The target was gluconolactonase from the Klebsiella/Raoultella group.

Target sequence: MRIDSDLTPRVIQCDIQGANGLAFSEDRRWMYTSDTPNAVIYRTPLDEQGEPGRREVFRRFQPGEGIPDGAAIDVEGCYWSAMFDGWRIARFSPTGEQLEEYRLPVRCPTMVCFGGADMRTLFITTTRENMAADEVAKYPLSGAIFTLPVAVAGMKKRAFIER

Starting nanobody, numbered sequentially along the chain: QVQLQESGGGLVQAGGSLRLSCAASGNIPISDIMGWYRQAPGKEREFVASINYLGITYYADSVKGRFTISRDNAKNTVYLQMNSLKPEDTAVYYCAVIKIPPGPTEENFVYWGQGTQVTVSS

Predicted starting complex, target first:
Amino acid sequence: MRIDSDLTPRVIQCDIQGANGLAFSEDRRWMYTSDTPNAVIYRTPLDEQGEPGRREVFRRFQPGEGIPDGAAIDVEGCYWSAMFDGWRIARFSPTGEQLEEYRLPVRCPTMVCFGGADMRTLFITTTRENMAADEVAKYPLSGAIFTLPVAVAGMKKRAFIER
Amino acid sequence: QVQLQESGGGLVQAGGSLRLSCAASGNIPISDIMGWYRQAPGKEREFVASINYLGITYYADSVKGRFTISRDNAKNTVYLQMNSLKPEDTAVYYCAVIKIPPGPTEENFVYWGQGTQVTVSS
Repeated sequence: MRIDSDLTPRVIQCDIQGANGLAFSEDRRWMYTSDTPNAVIYRTPLDEQGEPGRREVFRRFQPGEGIPDGAAIDVEGCYWSAMFDGWRIARFSPTGEQLEEYRLPVRCPTMVCFGGADMRTLFITTTRENMAADEVAKYPLSGAIFTLPVAVAGMKKRAFIER
Repeated sequence: QVQLQESGGGLVQAGGSLRLSCAASGNIPISDIMGWYRQAPGKEREFVASINYLGITYYADSVKGRFTISRDNAKNTVYLQMNSLKPEDTAVYYCAVIKIPPGPTEENFVYWGQGTQVTVSS
């Protein structure tokens, strides 16, 4: 079976967890969002009723670092971001420091999500949209889905049914 | 460290079929992608097909529908079934392992086999 550059398997639920960088901390005290055009990740404290407090900058990126697109959070509370135009997936601490990066052979990752039975497989989507033909020829896996084993598990979407 | 051994090349008439095999020795992390590239005389090496540990495949447009890549994870072996061969498919075919992630200083870090010749006569 083959997957073309614009296809993401419908059984992968990256869009629900990572669209626009949306993610919630496990304790639901923080909501993260990415402002992709402005290269900023924000986080917003949430009270017990889920009401947002004052949004704050979590991480701002300089030209050349890529821009944050889809994201997911792991069980240690770290924020994983697809760095569009940045050739990598970056893992950020709860205070916004880059702890790790995972370089890719393509320029534009778009989404990440955790999967696999133990939630230790990172699925990474990429795009070839608006790429010149010579770039696609040089980086032929542009648009592919990558998988990456990771040491820290992602949060299960259905934690109330774990076991 | 990783060594790749291709086999299965040869001479075939247009419209015919060949099956290439590539056995990898050494440890191949499950994140790495195995695949095939080819190089015709006077041209740059070009991507043909790839397959990851989970069986997700990608093909160059020029071979879609005619070539099928598969892998046997237990044997660290990748196969390329080439059907409906054309003279334009004449090339040295190289088995490849693409590192995910690449090495720290490399845009792509690819381990190459020695290549096997495929010649398609018209």

Every structure and outcome here was predicted by computation, and none was tested experimentally.

It was through P101L and P102R that the binder was first modified, and its predicted affinity rose. These CDR3 prolines had rested against target Y102, R103 and L104. In a shifted pose, L101 formed a backbone hydrogen bond with target R103, R102 lay against target Y102, and binder I100 gained hydrophobic contacts. Removing prolines frees backbone NH groups, which may have suited this target strand. Both substitutions entered the parent sequence, the best design so far.

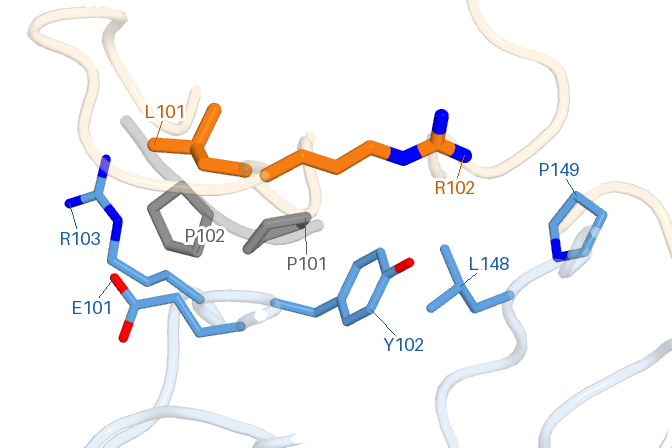
P101L and P102R near target Y102 and R103, with the old binder overlaid on the new pose, old side chains gray, new ones orange and target residues blue. The close-ups each come from a single predicted structure, whose polar contacts are dashed; the text follows the consensus of the predictions, so the two can differ.

Under S50I and G55D, in CDR2, the modelled interface became stronger. Serine had only grazed target L141, whereas isoleucine packed against it; position 55 made no steady contact either way. Better hydrophobic packing seemed the likelier explanation, though neither substitution was isolated. Both were kept.

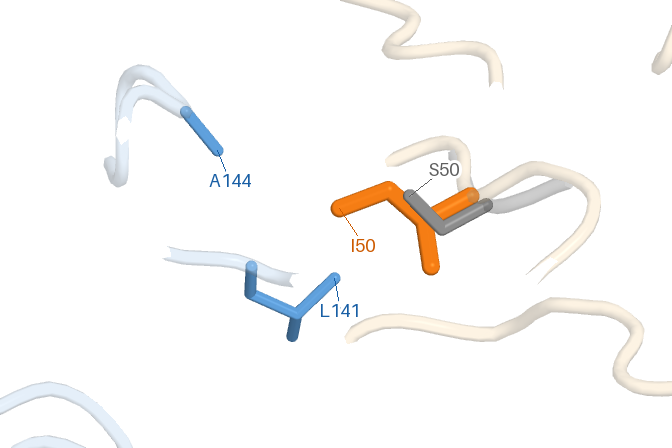
S50I beside target L141 and A144.

As far as predicted binding went, I30R with Y58N was detrimental. Y58, in CDR2, had hydrogen-bonded to target R128 and the S142 backbone while covering L141, G143 and A144. The smaller asparagine touched only target M1, and R30 in CDR1 barely reached the target. The parent sequence stayed.

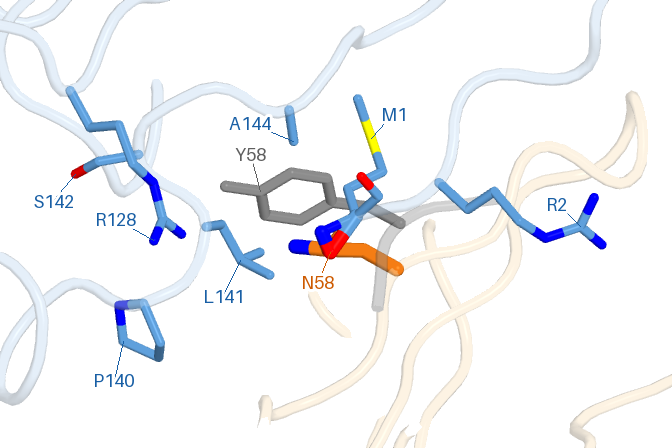
Y58N with target M1, R128, L141 and S142.

All told, the Y58R and R102K variant was predicted to bind more weakly, and was dropped. R58 hydrogen-bonded to the target loop's backbone but brought a positive charge near target R128. K102 still touched target Y102 but lacked the salt bridge that the parent's R102 made with target E100. Either change could have hurt.

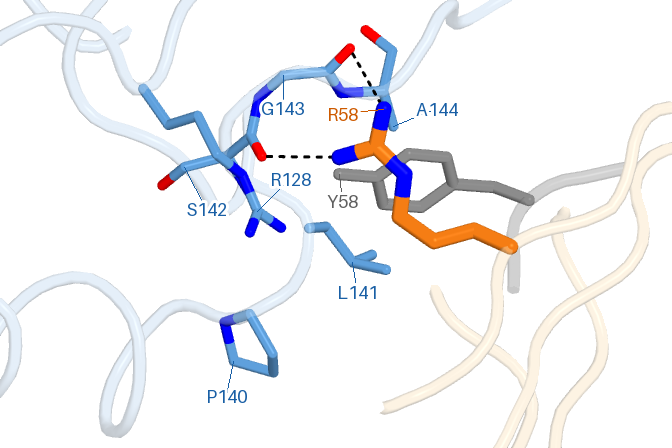
Y58R near target R128, S142 and G143.

Y53L and F109Y, the next step, were expected to weaken the complex greatly. In CDR2, leucine gave up Y53's contact with target P149. In CDR3, F109 had lain across target R103, L104 and P105, but tyrosine found no steady contact, and the pose shifted. Its hydroxyl may have fitted that patch poorly. Neither was kept.

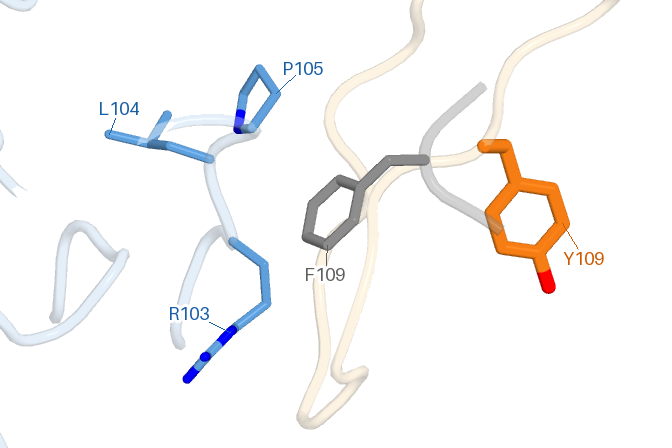
F109Y with target R103, L104 and P105.

Against the parent sequence, I56L with F109E came out far weaker in the prediction. L56, in CDR2, traded target F123 for I3, D4 and I145. E109 lost the phenylalanine's packing, again suggesting that a nonpolar ring belonged there. Both were discarded.

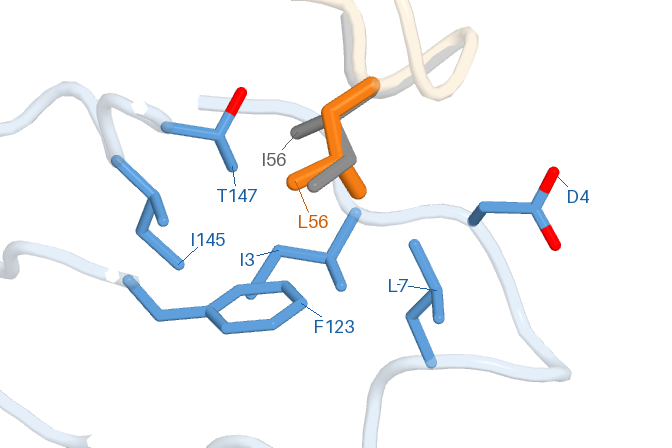
I56L among target I3, L7, F123 and I145.

Through Y58I and G103L the binder was modified again, and its computed affinity fell sharply. Of the tyrosine's partners, isoleucine retained only target A144, so hydrophobicity alone seemed insufficient. In CDR3, L103 lost glycine's backbone pairing with target E101. The parent sequence stood.

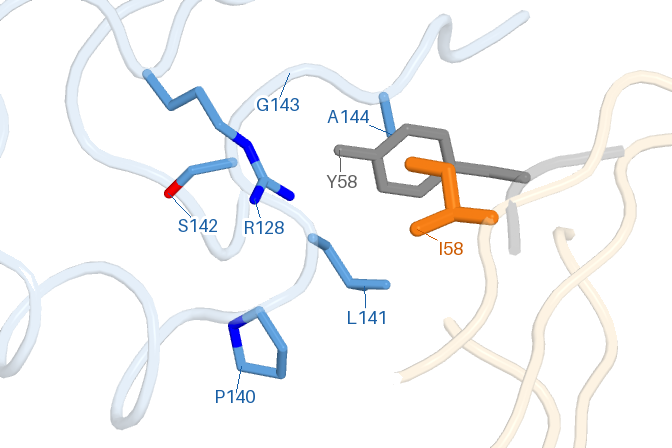
Y58I near target R128, L141 and A144.

Under I30E and D55G, the predicted interface grew stronger. I30 had no steady contact in the parent sequence, whereas glutamate leaned on target P149, which binder Y53 released. Position 55, back to glycine, still had no steady partner. These contacts did not clearly explain the gain. The pair was carried into a new parent sequence.

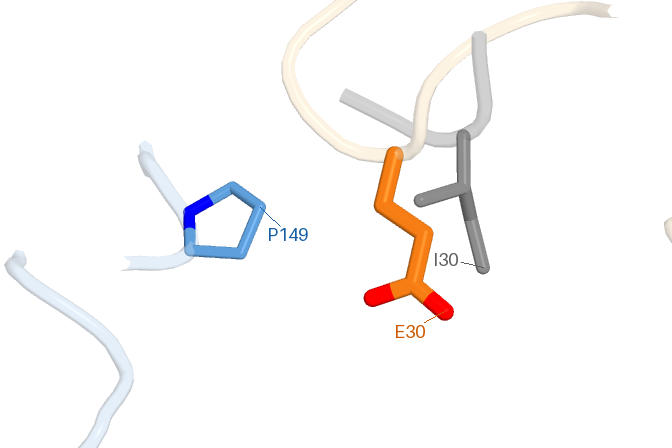
I30E beside target P149.

For predicted binding, E30F with R102I was highly detrimental. The old residues had supplied the contact with target P149 and the salt bridge to target E100, which isoleucine cannot form. The variant could not be placed reliably, leaving its contacts unknown, and it was dropped.

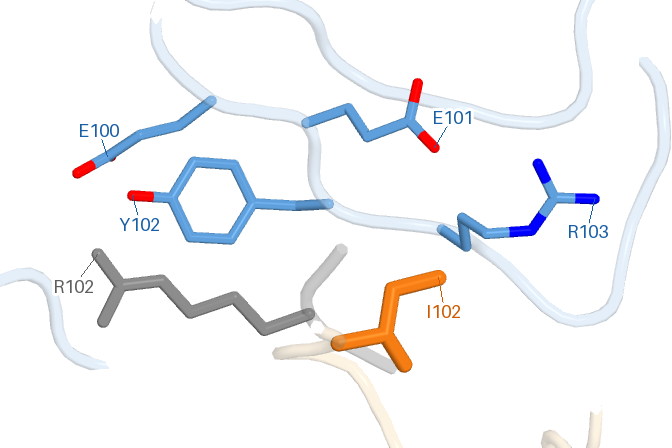
R102I with target E100, E101, Y102 and R103.

Overall, the I50D and R102I variant was predicted to bind far more weakly, again without a dependable pose. Besides removing the arginine, it put a charge where I50 had met target L141, plausibly a costly place to bury one. Neither substitution was retained.

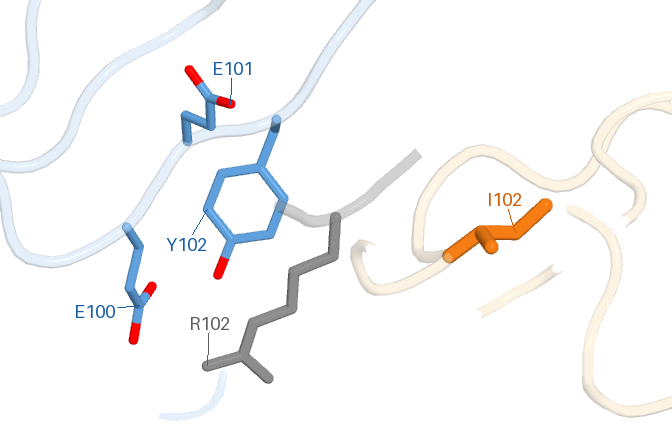
R102I near target E100, E101 and Y102, with the variant overlaid on the earlier design's pose.

G103Y and T105Q, in CDR3, were expected to weaken the complex. Y103 kept the backbone pairing with target E101 and added packing there, but both positions lost their hydrogen bonds to target R103. That loss may have outweighed the gain, and the parent sequence remained.

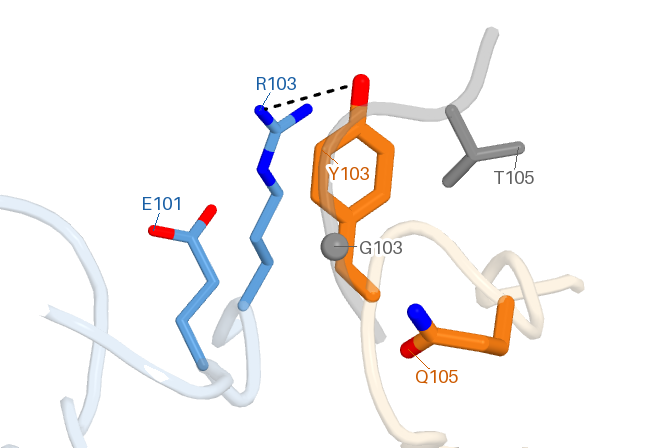
G103Y and T105Q beside target E101 and R103.

Compared with the parent sequence, N52L with Y58N was computed to be far weaker. Leucine's side chain could not replace N52's hydrogen bond to target T147, and the ring at binder position 58 was gone. With no trustworthy pose, these were only possible causes. The pair was set aside.

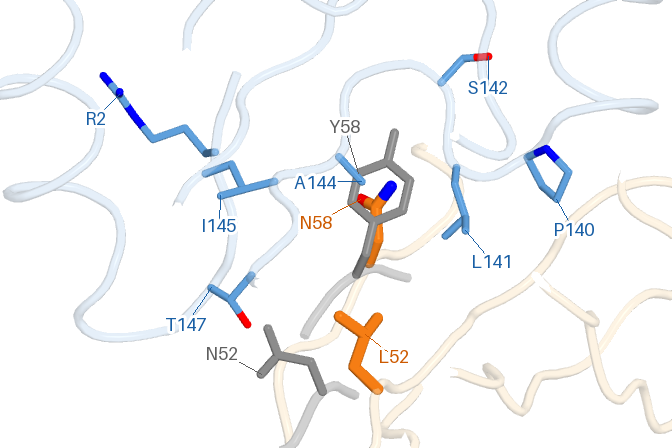
N52L and Y58N with target L141, A144 and T147.

When L54M and G103D modified the binder, its predicted affinity held about steady. Methionine, in CDR2, covered target F123 and T147 as leucine had. D103 lost the pairing with target E101 but kept its backbone bond to target R103, which binder E106 now engaged in place of T105. Without a clear gain, the parent sequence stayed.

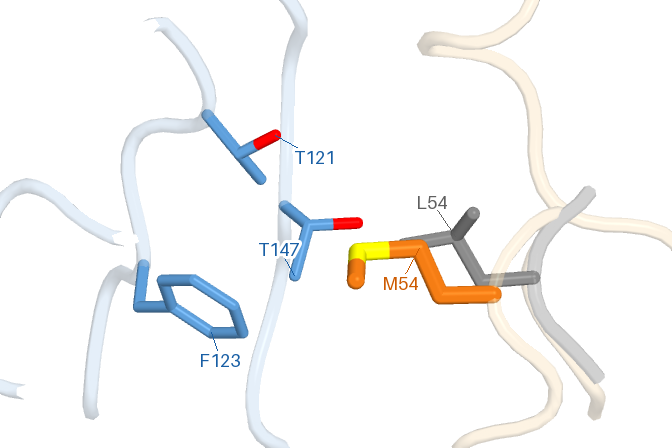
L54M beside target T121, F123 and T147.

Under S31E and L101E, the modelled interface became much weaker. S31, in CDR1, had touched target P149, and L101 had both paired with and lain against target R103. Added negative charge near the target's E100 and E101 might have been unfavorable, but the pose was too uncertain to tell. Both were rejected.

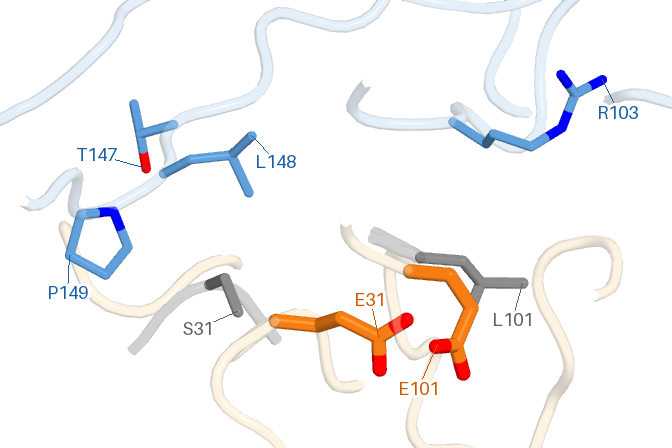
S31E and L101E with target R103 and P149.

As for expected binding, E30S with K99R was detrimental and was not kept. The shorter serine only brushed target P149, and arginine in CDR3 lost K99's faint contact with target R103 and P105. Elsewhere, binder Y58 lost its hydrogen bond to target R128, while binder I98 and I100 lost some packing.

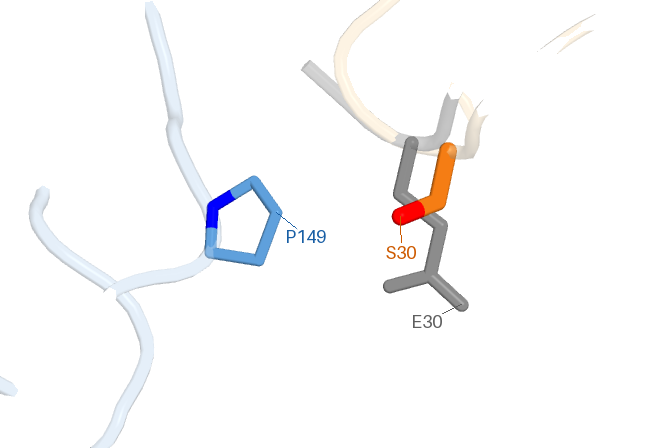
E30S beside target P149.

On balance, the Y58E and L101G variant was predicted to bind far more weakly. Glutamate lacked the ring that had covered target L141, G143 and A144, and glycine had no side chain to rest against target R103. Lost packing may have been responsible, but no reliable pose emerged to show it. Neither substitution was carried forward.

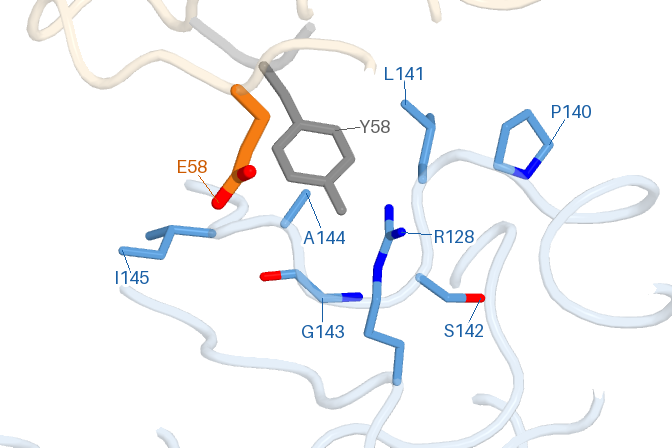
Y58E near target R128, L141, G143 and A144.

K99R and V110I were expected to weaken the complex. R99 again had no steady contact, and neither valine nor isoleucine had one at CDR3 position 110, so the contacts explained little. This step left the parent sequence unchanged.

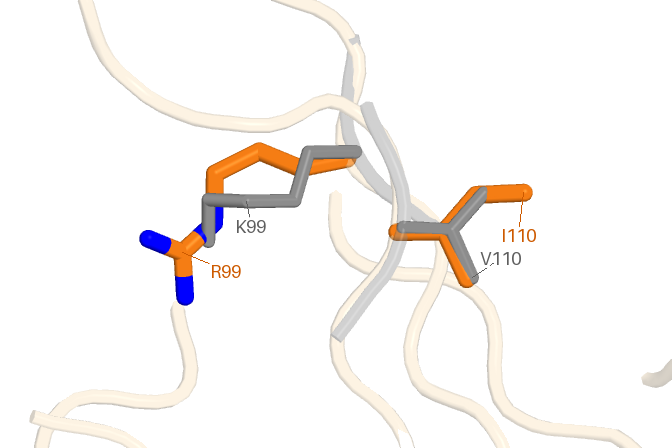
K99R and V110I, with no target residue close enough to draw.

Set against the parent sequence, E30I with K99R was weaker in the prediction, and was dropped. Isoleucine preserved the contact with target P149, but binder I98, I100 and L101 lost packing against target L141, Y102 and R103, respectively. R99 may have disturbed its CDR3 neighbors, although it was never tried alone.

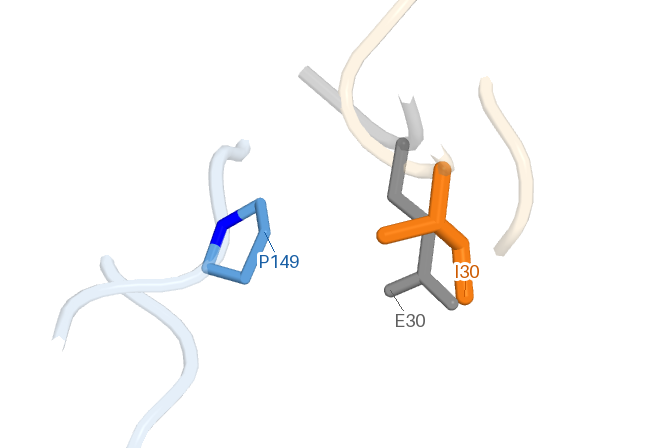
E30I beside target P149.

The best design carried I30E, S50I, P101L and P102R. It was predicted to bind far better than the starting nanobody, with a confidently modelled interface.

Its sequence: QVQLQESGGGLVQAGGSLRLSCAASGNIPESDIMGWYRQAPGKEREFVAIINYLGITYYADSVKGRFTISRDNAKNTVYLQMNSLKPEDTAVYYCAVIKILRGPTEENFVYWGQGTQVTVSS

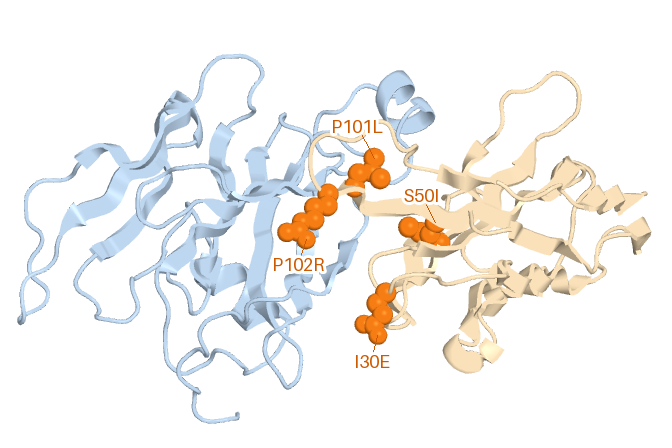
The whole final complex, with the target pale blue, the binder pale orange and side chains that differ from the start as orange spheres.

Because substitutions came in pairs, the preferences at single positions remained inferences. The predictions favored a CDR3 whose backbone paired with the target strand at E101 and R103, through binder L101 and G103, with an arginine between them reaching target E100. They also favored nonpolar side chains on nonpolar surfaces: binder I50 on target L141, binder I100 among target Y102, L104, F146 and L148, and binder F109 over target L104 and P105. Either leucine or methionine suited binder position 54. Binder Y58 supplied both a ring and hydrogen bonds, N52 bonded to target T147, and binder E30 and S31 met target P149.

Predicted binding fell in every variant that replaced binder Y58, R102, F109 or K99, even with a close chemical relative. It also fell sharply in those that put an acidic side chain at binder position 31, 50, 58, 101 or 109, so the predictions favored avoiding those changes.